The target is an XRE family transcriptional regulator from Burkholderiaceae, possibly a single domain of it.

Target sequence: MERHNRCFGRVLRRLRRDMHLSQKDLAVHAGVDRTYISLLELGRRSPTLESIVALAAALKIPLSRLFAELEVEIARDVD

Starting binder: EKNKKYDFSDEDFDPTDEHMEMMLELFDAKDGKEALRIIRKYYEKGVDDYSIYQIAKMVKNHTSNEEVKKVLFEKVEELEKKLKSQ

The predicted pose of the binder on its target:
Amino acid sequence: MERHNRCFGRVLRRLRRDMHLSQKDLAVHAGVDRTYISLLELGRRSPTLESIVALAAALKIPLSRLFAELEVEIARDVD
Amino acid sequence: EKNKKYDFSDEDFDPTDEHMEMMLELFDAKDGKEALRIIRKYYEKGVDDYSIYQIAKMVKNHTSNEEVKKVLFEKVEELEKKLKSQ
Repeated sequence: MERHNRCFGRVLRRLRRDMHLSQKDLAVHAGVDRTYISLLELGRRSPTLESIVALAAALKIPLSRLFAELEVEIARDVD
Repeated sequence: EKNKKYDFSDEDFDPTDEHMEMMLELFDAKDGKEALRIIRKYYEKGVDDYSIYQIAKMVKNHTSNEEVKKVLFEKVEELEKKLKSQ
């Protein structure tokens, strides 16, 4: 679980930065607190399904792309 | 949030990559001495009081490490008083 949360956080941070969005910008668009975005990106919080859907919408990507990025990140993280 | 110079809520703080690195180090800190060393490290790197305040407050509220939490609580109180006096 912690390994997957860290992978999700890395993907989220990368996708957010690629769109030149601050954590606040993403939080506002996704309808969540900025601190929640920080905890997700640090791997200190497990995202809910609702959060994943909202974040993908805020990033303007389909869920399938978000999960494809996550699968790649998990495959790279061979701790 | 009523002081225009500093917003003490955490909603408007936008951490840089360096701030996120500091948060991660503090979450992984094993004891209060390490937490203090990390805080000093980032002060020396030029991170300002307001950013340290926000970082320390966030980690304090979410860490399970009681020694680190106590150190961060004291730092948050110190910085809040300092920032409000400016």

All structures here are modeled, and every binding outcome is a prediction from those models, not a measurement.

Problem: Binder loop residue D14 rests against target S22 and hydrogen-bonds to the backbone of target Q23. If we make D14G, do we lose affinity?

Solution: Yes, predicted affinity falls sharply, and no reliable complex emerges. Glycine probably removes an anchor and loosens the loop. The starting binder remains the current lead.

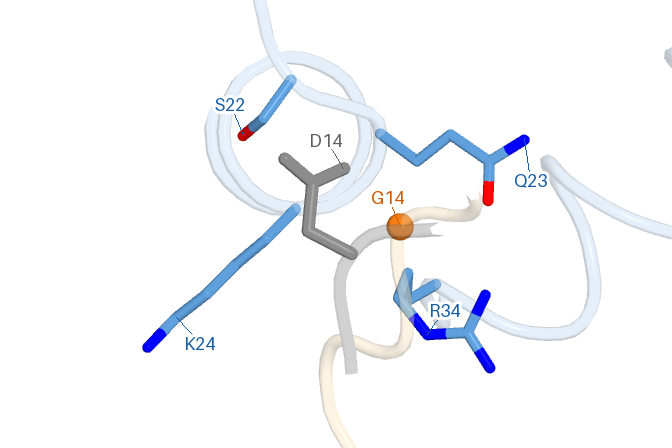
D14G overlaid on the earlier pose near target S22 and Q23, with the old side chain gray, the new residue orange and target residues blue. These views use one predicted model apiece and draw its polar contacts as dashes; the text goes by what most predictions agree on, which may be fewer bonds.

Problem: Binder loop residue E11 lies against the like-charged target D33 and hydrogen-bonds to the target's R34 backbone; M20, in the first helix, touches target L42. Should we worry that E11N with M20F might wreck binding?

Solution: No, predicted binding holds, so the lead stands. N11 only grazes target K24 and R34, while F20 covers target R13, E41 and L42. Binder D10 and F13 each lose a contact, so gains and losses may cancel.

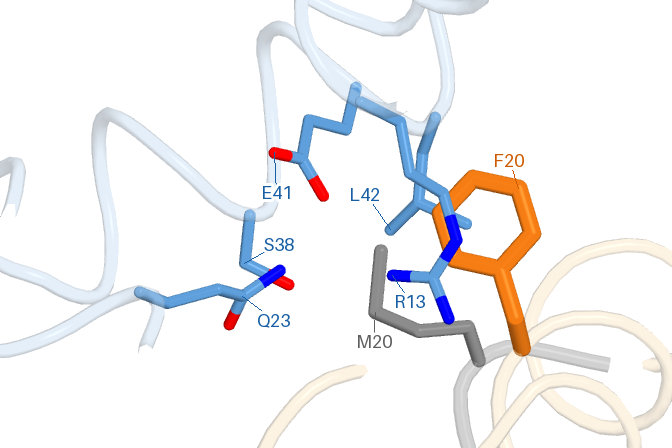
M20F beside target R13, E41 and L42.

Problem: Binder F13 leans on target R34 and binds it through a backbone hydrogen bond; D17, in the first helix, forms salt bridges with target R13 and R17. Might the F13M/D17W mutant bind more poorly?

Solution: Yes, far poorer binding is expected, with no dependable pose. Tryptophan cannot replace the charge pairing, though losing the F13 ring may also matter.

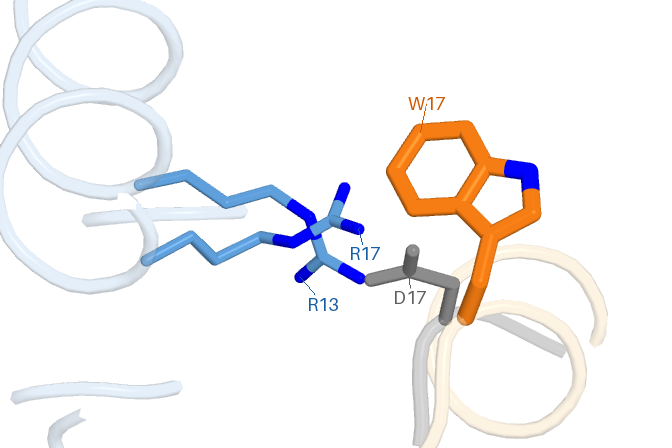
D17W overlaid on the earlier pose near target R13 and R17.

Problem: M23, in the binder's first helix, touches target L42. Does M23L cost affinity?

Solution: No, predicted affinity is kept, and the lead is unchanged. Leucine makes the same contact, plausibly because it is similarly sized and nonpolar.

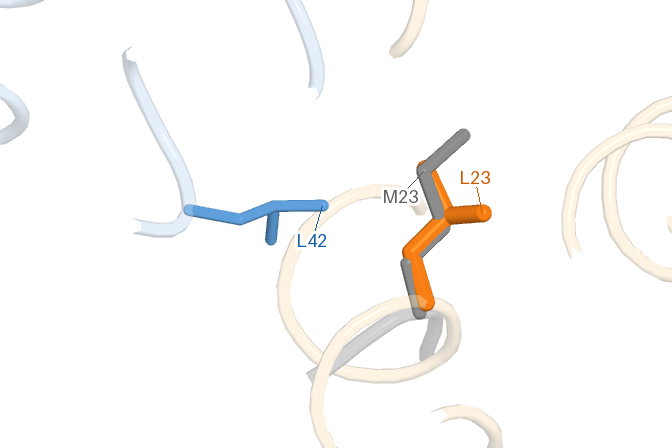
M23L beside target L42.

Problem: Binder E11 sits by target D33 and R34. Is E11V cause for concern?

Solution: No, it seems to leave modeled binding alone and is not adopted. Valine merely brushes target K24 and R34. Relief from charge repulsion may offset the lost hydrogen bond.

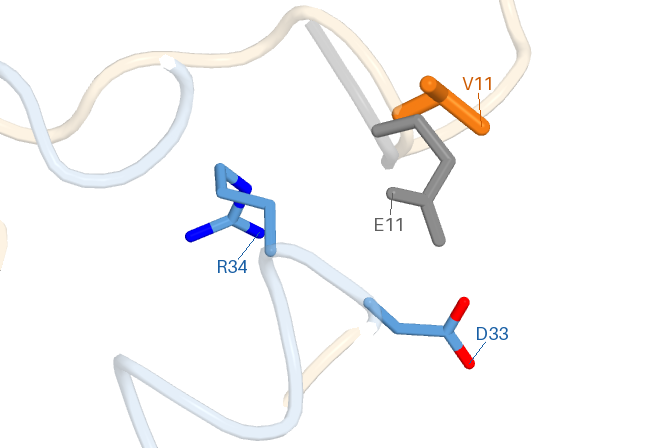
E11V near target D33 and R34.

Problem: L24, in the binder's first helix, scarcely reaches target L42. Would the L24F mutant be expected to bind worse?

Solution: No; predicted binding is similar, and the lead stays. The ring settles against L42, but binder F13 stops packing against target R34, perhaps canceling the gain.

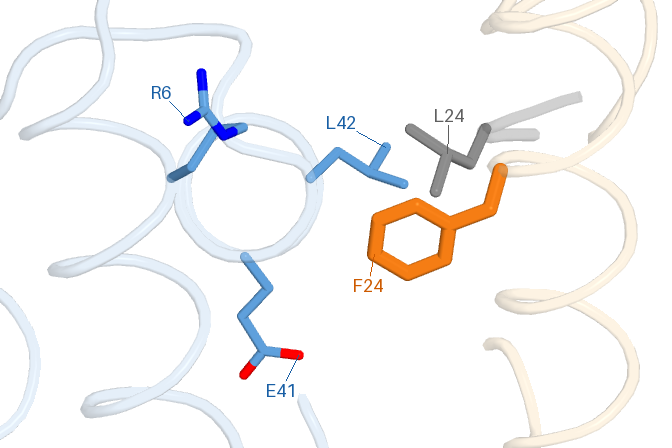
L24F near target R6, E41 and L42.

Problem: Binder loop residue P15 nestles against target Q23 and R34. If we make P15K, does affinity drop?

Solution: Yes, predicted affinity plunges, and the binder cannot be placed reliably. Proline probably shapes the loop, whereas lysine adds flexibility and a positive charge beside an arginine.

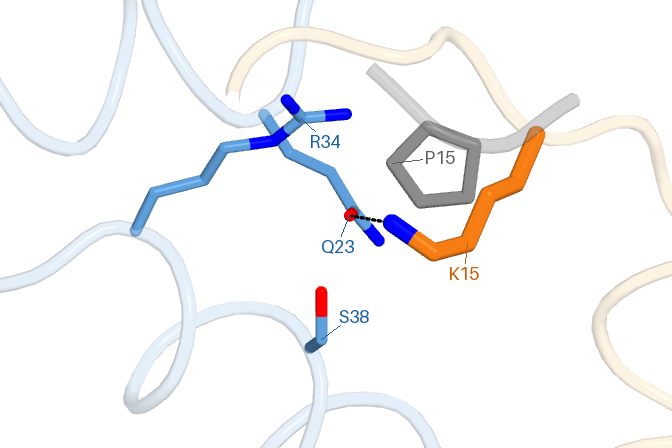
P15K near target Q23, R34 and S38.

Problem: Binder M20 touches target L42. Should we fear for binding with M20F alone?

Solution: No, modeled binding is about level, so the lead holds. F20 adds contacts with target R13 and E41, and binder D10 gains a salt bridge to target R34. The loss of binder F13's packing against R34 may offset these.

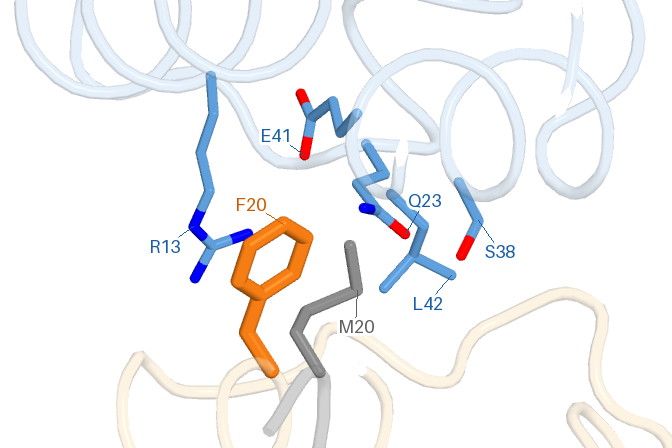
M20F beside target R13, E41 and L42.

Problem: Binder loop residue T16 skims target R13, and binder L24 skims target L42. Might T16I with L24F bind more poorly?

Solution: Yes, much poorer binding is expected, without a credible pose. L24F alone is tolerated, which implicates T16I or the combination. Threonine may help cap the first helix, which isoleucine cannot do.

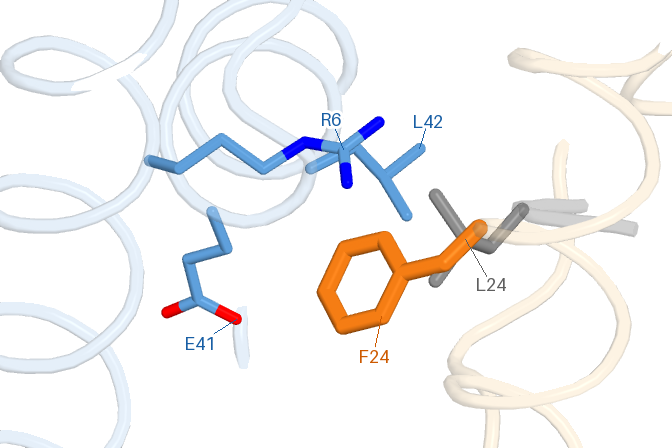
L24F near target R6, E41 and L42.

Problem: Binder loop residue D10 hydrogen-bonds to target T35 and, through a backbone bond, to target R34. If we make D10G, do we lose affinity?

Solution: No, we gain predicted affinity, and this mutant becomes the current lead. The T35 bond goes and the R34 bond stays. Binder D14 gains a salt bridge to target R16, binder P15 gains a backbone hydrogen bond to target R13, and binder E11 moves away from target D33. Glycine probably lets the loop settle more comfortably.

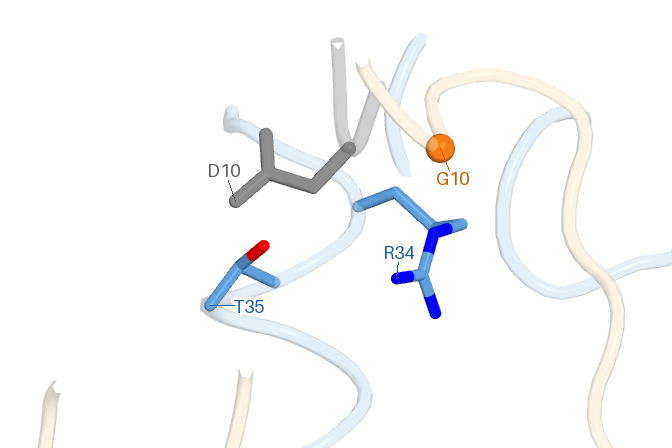
D10G near target R34 and T35.

Problem: In the current lead, binder M20 touches target R13, E41 and L42. Should M20F worry us on this background?

Solution: Yes, binding is predicted to worsen, and the substitution is dropped. The ring touches the same three residues, so contacts do not explain the decline. With methionine already reaching them, extra bulk may have nothing to offer.

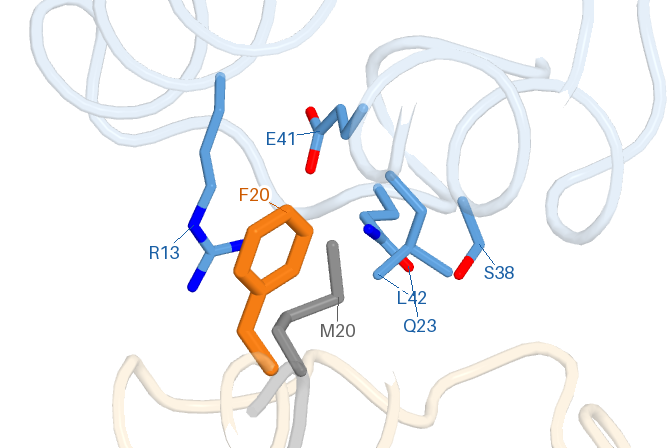
M20F beside target R13, E41 and L42.

Problem: Binder F13 holds target R34, and F27, in the first helix, lies against target L42 and R44. Might the F13D/F27Q mutant bind less well?

Solution: Yes, far weaker binding is expected, and no convincing pose appears. Both aromatic rings give way to polar groups, probably sacrificing packing, but their effects cannot be separated.

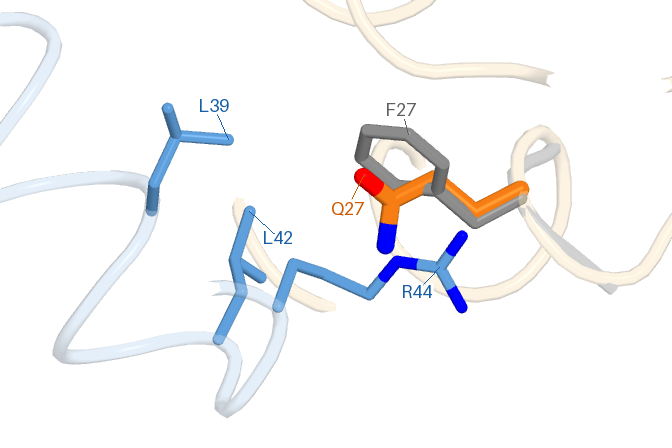
F27Q overlaid on the earlier pose near target L39, L42 and R44.

Problem: Binder E11 now rests against target K24. Does E11L cost affinity?

Solution: Yes, predicted affinity falls steeply. L11 makes a backbone hydrogen bond to target R34 while binder F13 loses its own, suggesting that the loop slips out of register. Valine is tolerated in the starting binder, so nonpolar character alone is an unlikely explanation.

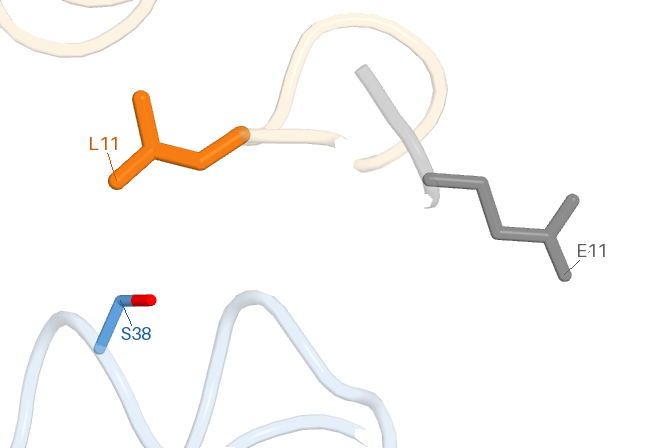
E11L near target S38, with the old binder overlaid on the new pose.

Problem: Binder D14 engages target R16, S22 and Q23, while binder F27 touches target L42 and R44. Could D14N with F27D wreck binding?

Solution: Yes, binding is predicted to worsen greatly, with no trustworthy pose. Asparagine lacks the charge for R16, and aspartate is a poor partner for the nonpolar L42. Either could be responsible.

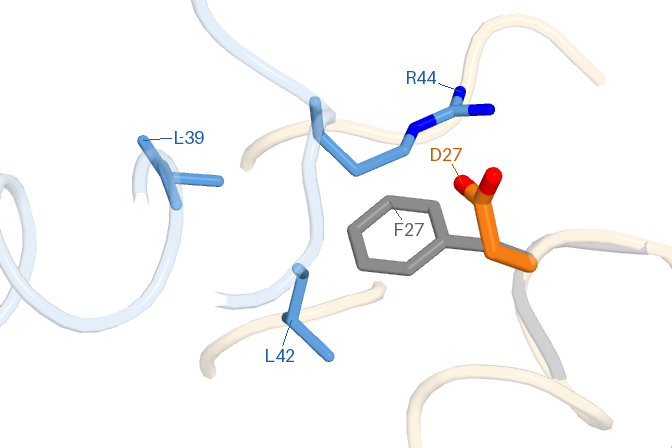
F27D overlaid on the earlier pose near target L39, L42 and R44.

Problem: Binder M20 lies against target R13, E41 and L42. Might the M20H mutant bind more poorly?

Solution: No; it is expected to bind better and becomes the current lead, retaining G10. Histidine keeps all three contacts. Binder E11 gains a salt bridge to target K24, and binder M58 trades target S38 for T35. A compact polar ring may suit this partly charged patch better than methionine or phenylalanine does.

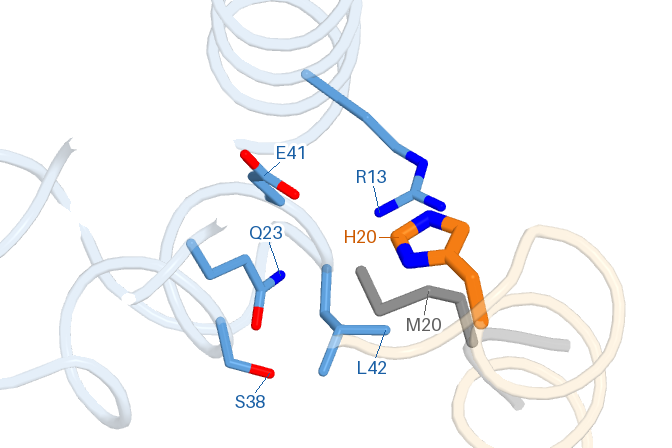
M20H beside target R13, E41 and L42.

Problem: Binder D17 pairs with target R13 and R17, and binder L24 now sits against target L42. If we make D17N and L24M, do we lose affinity?

Solution: Yes, predicted affinity falls, so the lead stands. M24 keeps the L42 contact, but N17 offers only a hydrogen bond to R13. The lost salt bridges are the likelier cause, though neither substitution is tested alone.

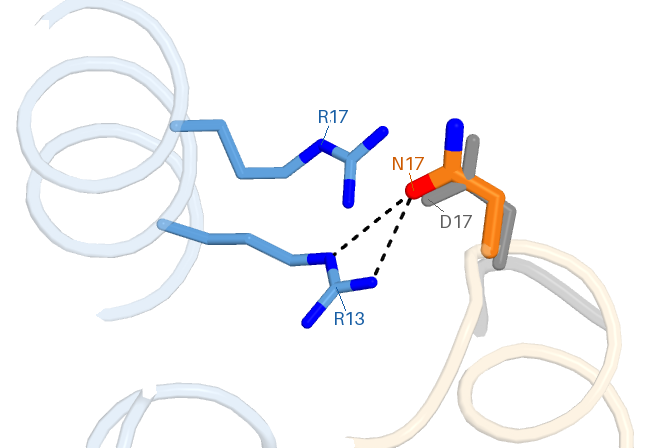
D17N near target R13 and R17.

Problem: Binder D14 engages target R16, S22 and Q23; M58, in the third helix, touches target T35 and L39. Should we worry about D14E with M58L?

Solution: No, the pair should enhance modeled binding, and both substitutions join G10 and H20 in the current lead. E14 keeps the aspartate's interactions and adds packing against Q23. L58 touches only L39, and binder P15 loses its bond to target R13. The longer acid may fit better, but M58L could equally contribute.

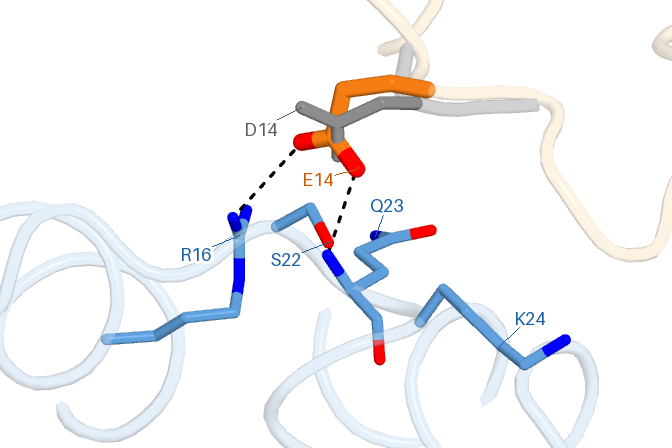
D14E near target R16, S22 and Q23.

Problem: Binder E11 forms a salt bridge with target K24, and binder M23 touches target L42. Might the E11N/M23E mutant bind worse?

Solution: No; predicted binding is similar, and the lead is retained. N11 gives up the salt bridge, suggesting that it is dispensable. E23 still touches L42, presumably through its nonpolar stem, and binder F27 regains contact there.

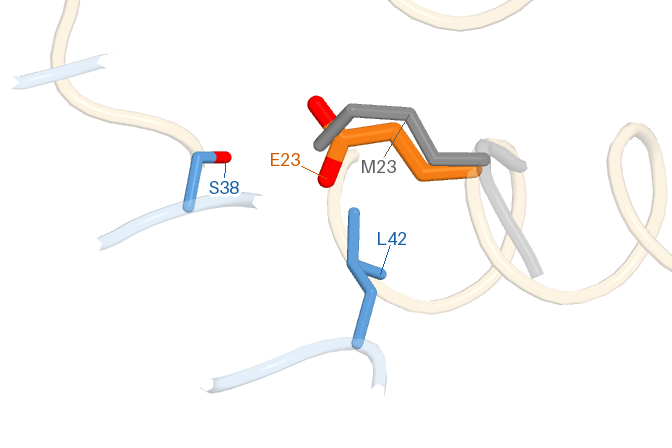
M23E near target S38 and L42.

The best design carries D10G, D14E, M20H and M58L and is predicted to bind far better than the starting binder.

Final binder: EKNKKYDFSGEDFEPTDEHHEMMLELFDAKDGKEALRIIRKYYEKGVDDYSIYQIAKLVKNHTSNEEVKKVLFEKVEELEKKLKSQ

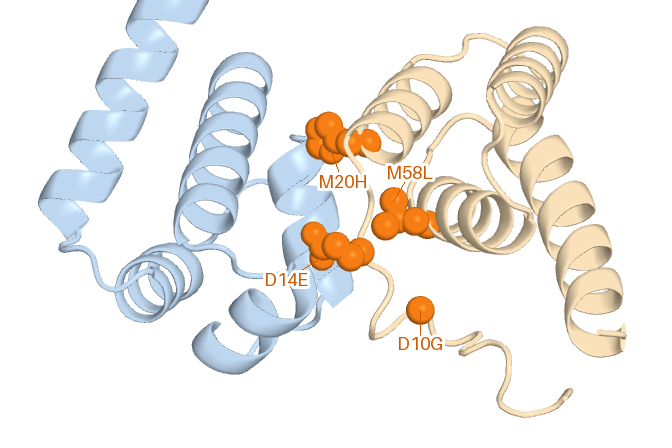
The final complex, with the target pale blue, the binder pale orange and side chains that differ from the start as orange spheres.

The predictions favor an acidic binder surface facing the target's basic residues: D12 for target K24, E14 for target R16 and the Q23 backbone, and D17 for target R13 and R17. They favor glycine at binder position 10 and proline at 15, with G10 and F13 holding target R34 through backbone hydrogen bonds.

On the binder's helices, they favor histidine at 20, where target R13, E41 and L42 meet. Binder M23 and L24 cover target L42, F27 lies against target R44, and L58 and H62 cover target L39. Position 23 tolerates leucine or glutamate in the mutants tried, and position 11 accepts asparagine or valine.

The models argue against glycine at binder position 14, lysine at 15 and, once G10 is present, leucine at 11 or phenylalanine at 20. With less certainty, because the evidence comes from paired substitutions, they also disfavor neutralizing 14 or 17, placing isoleucine at 16, and replacing the rings at 13 and 27.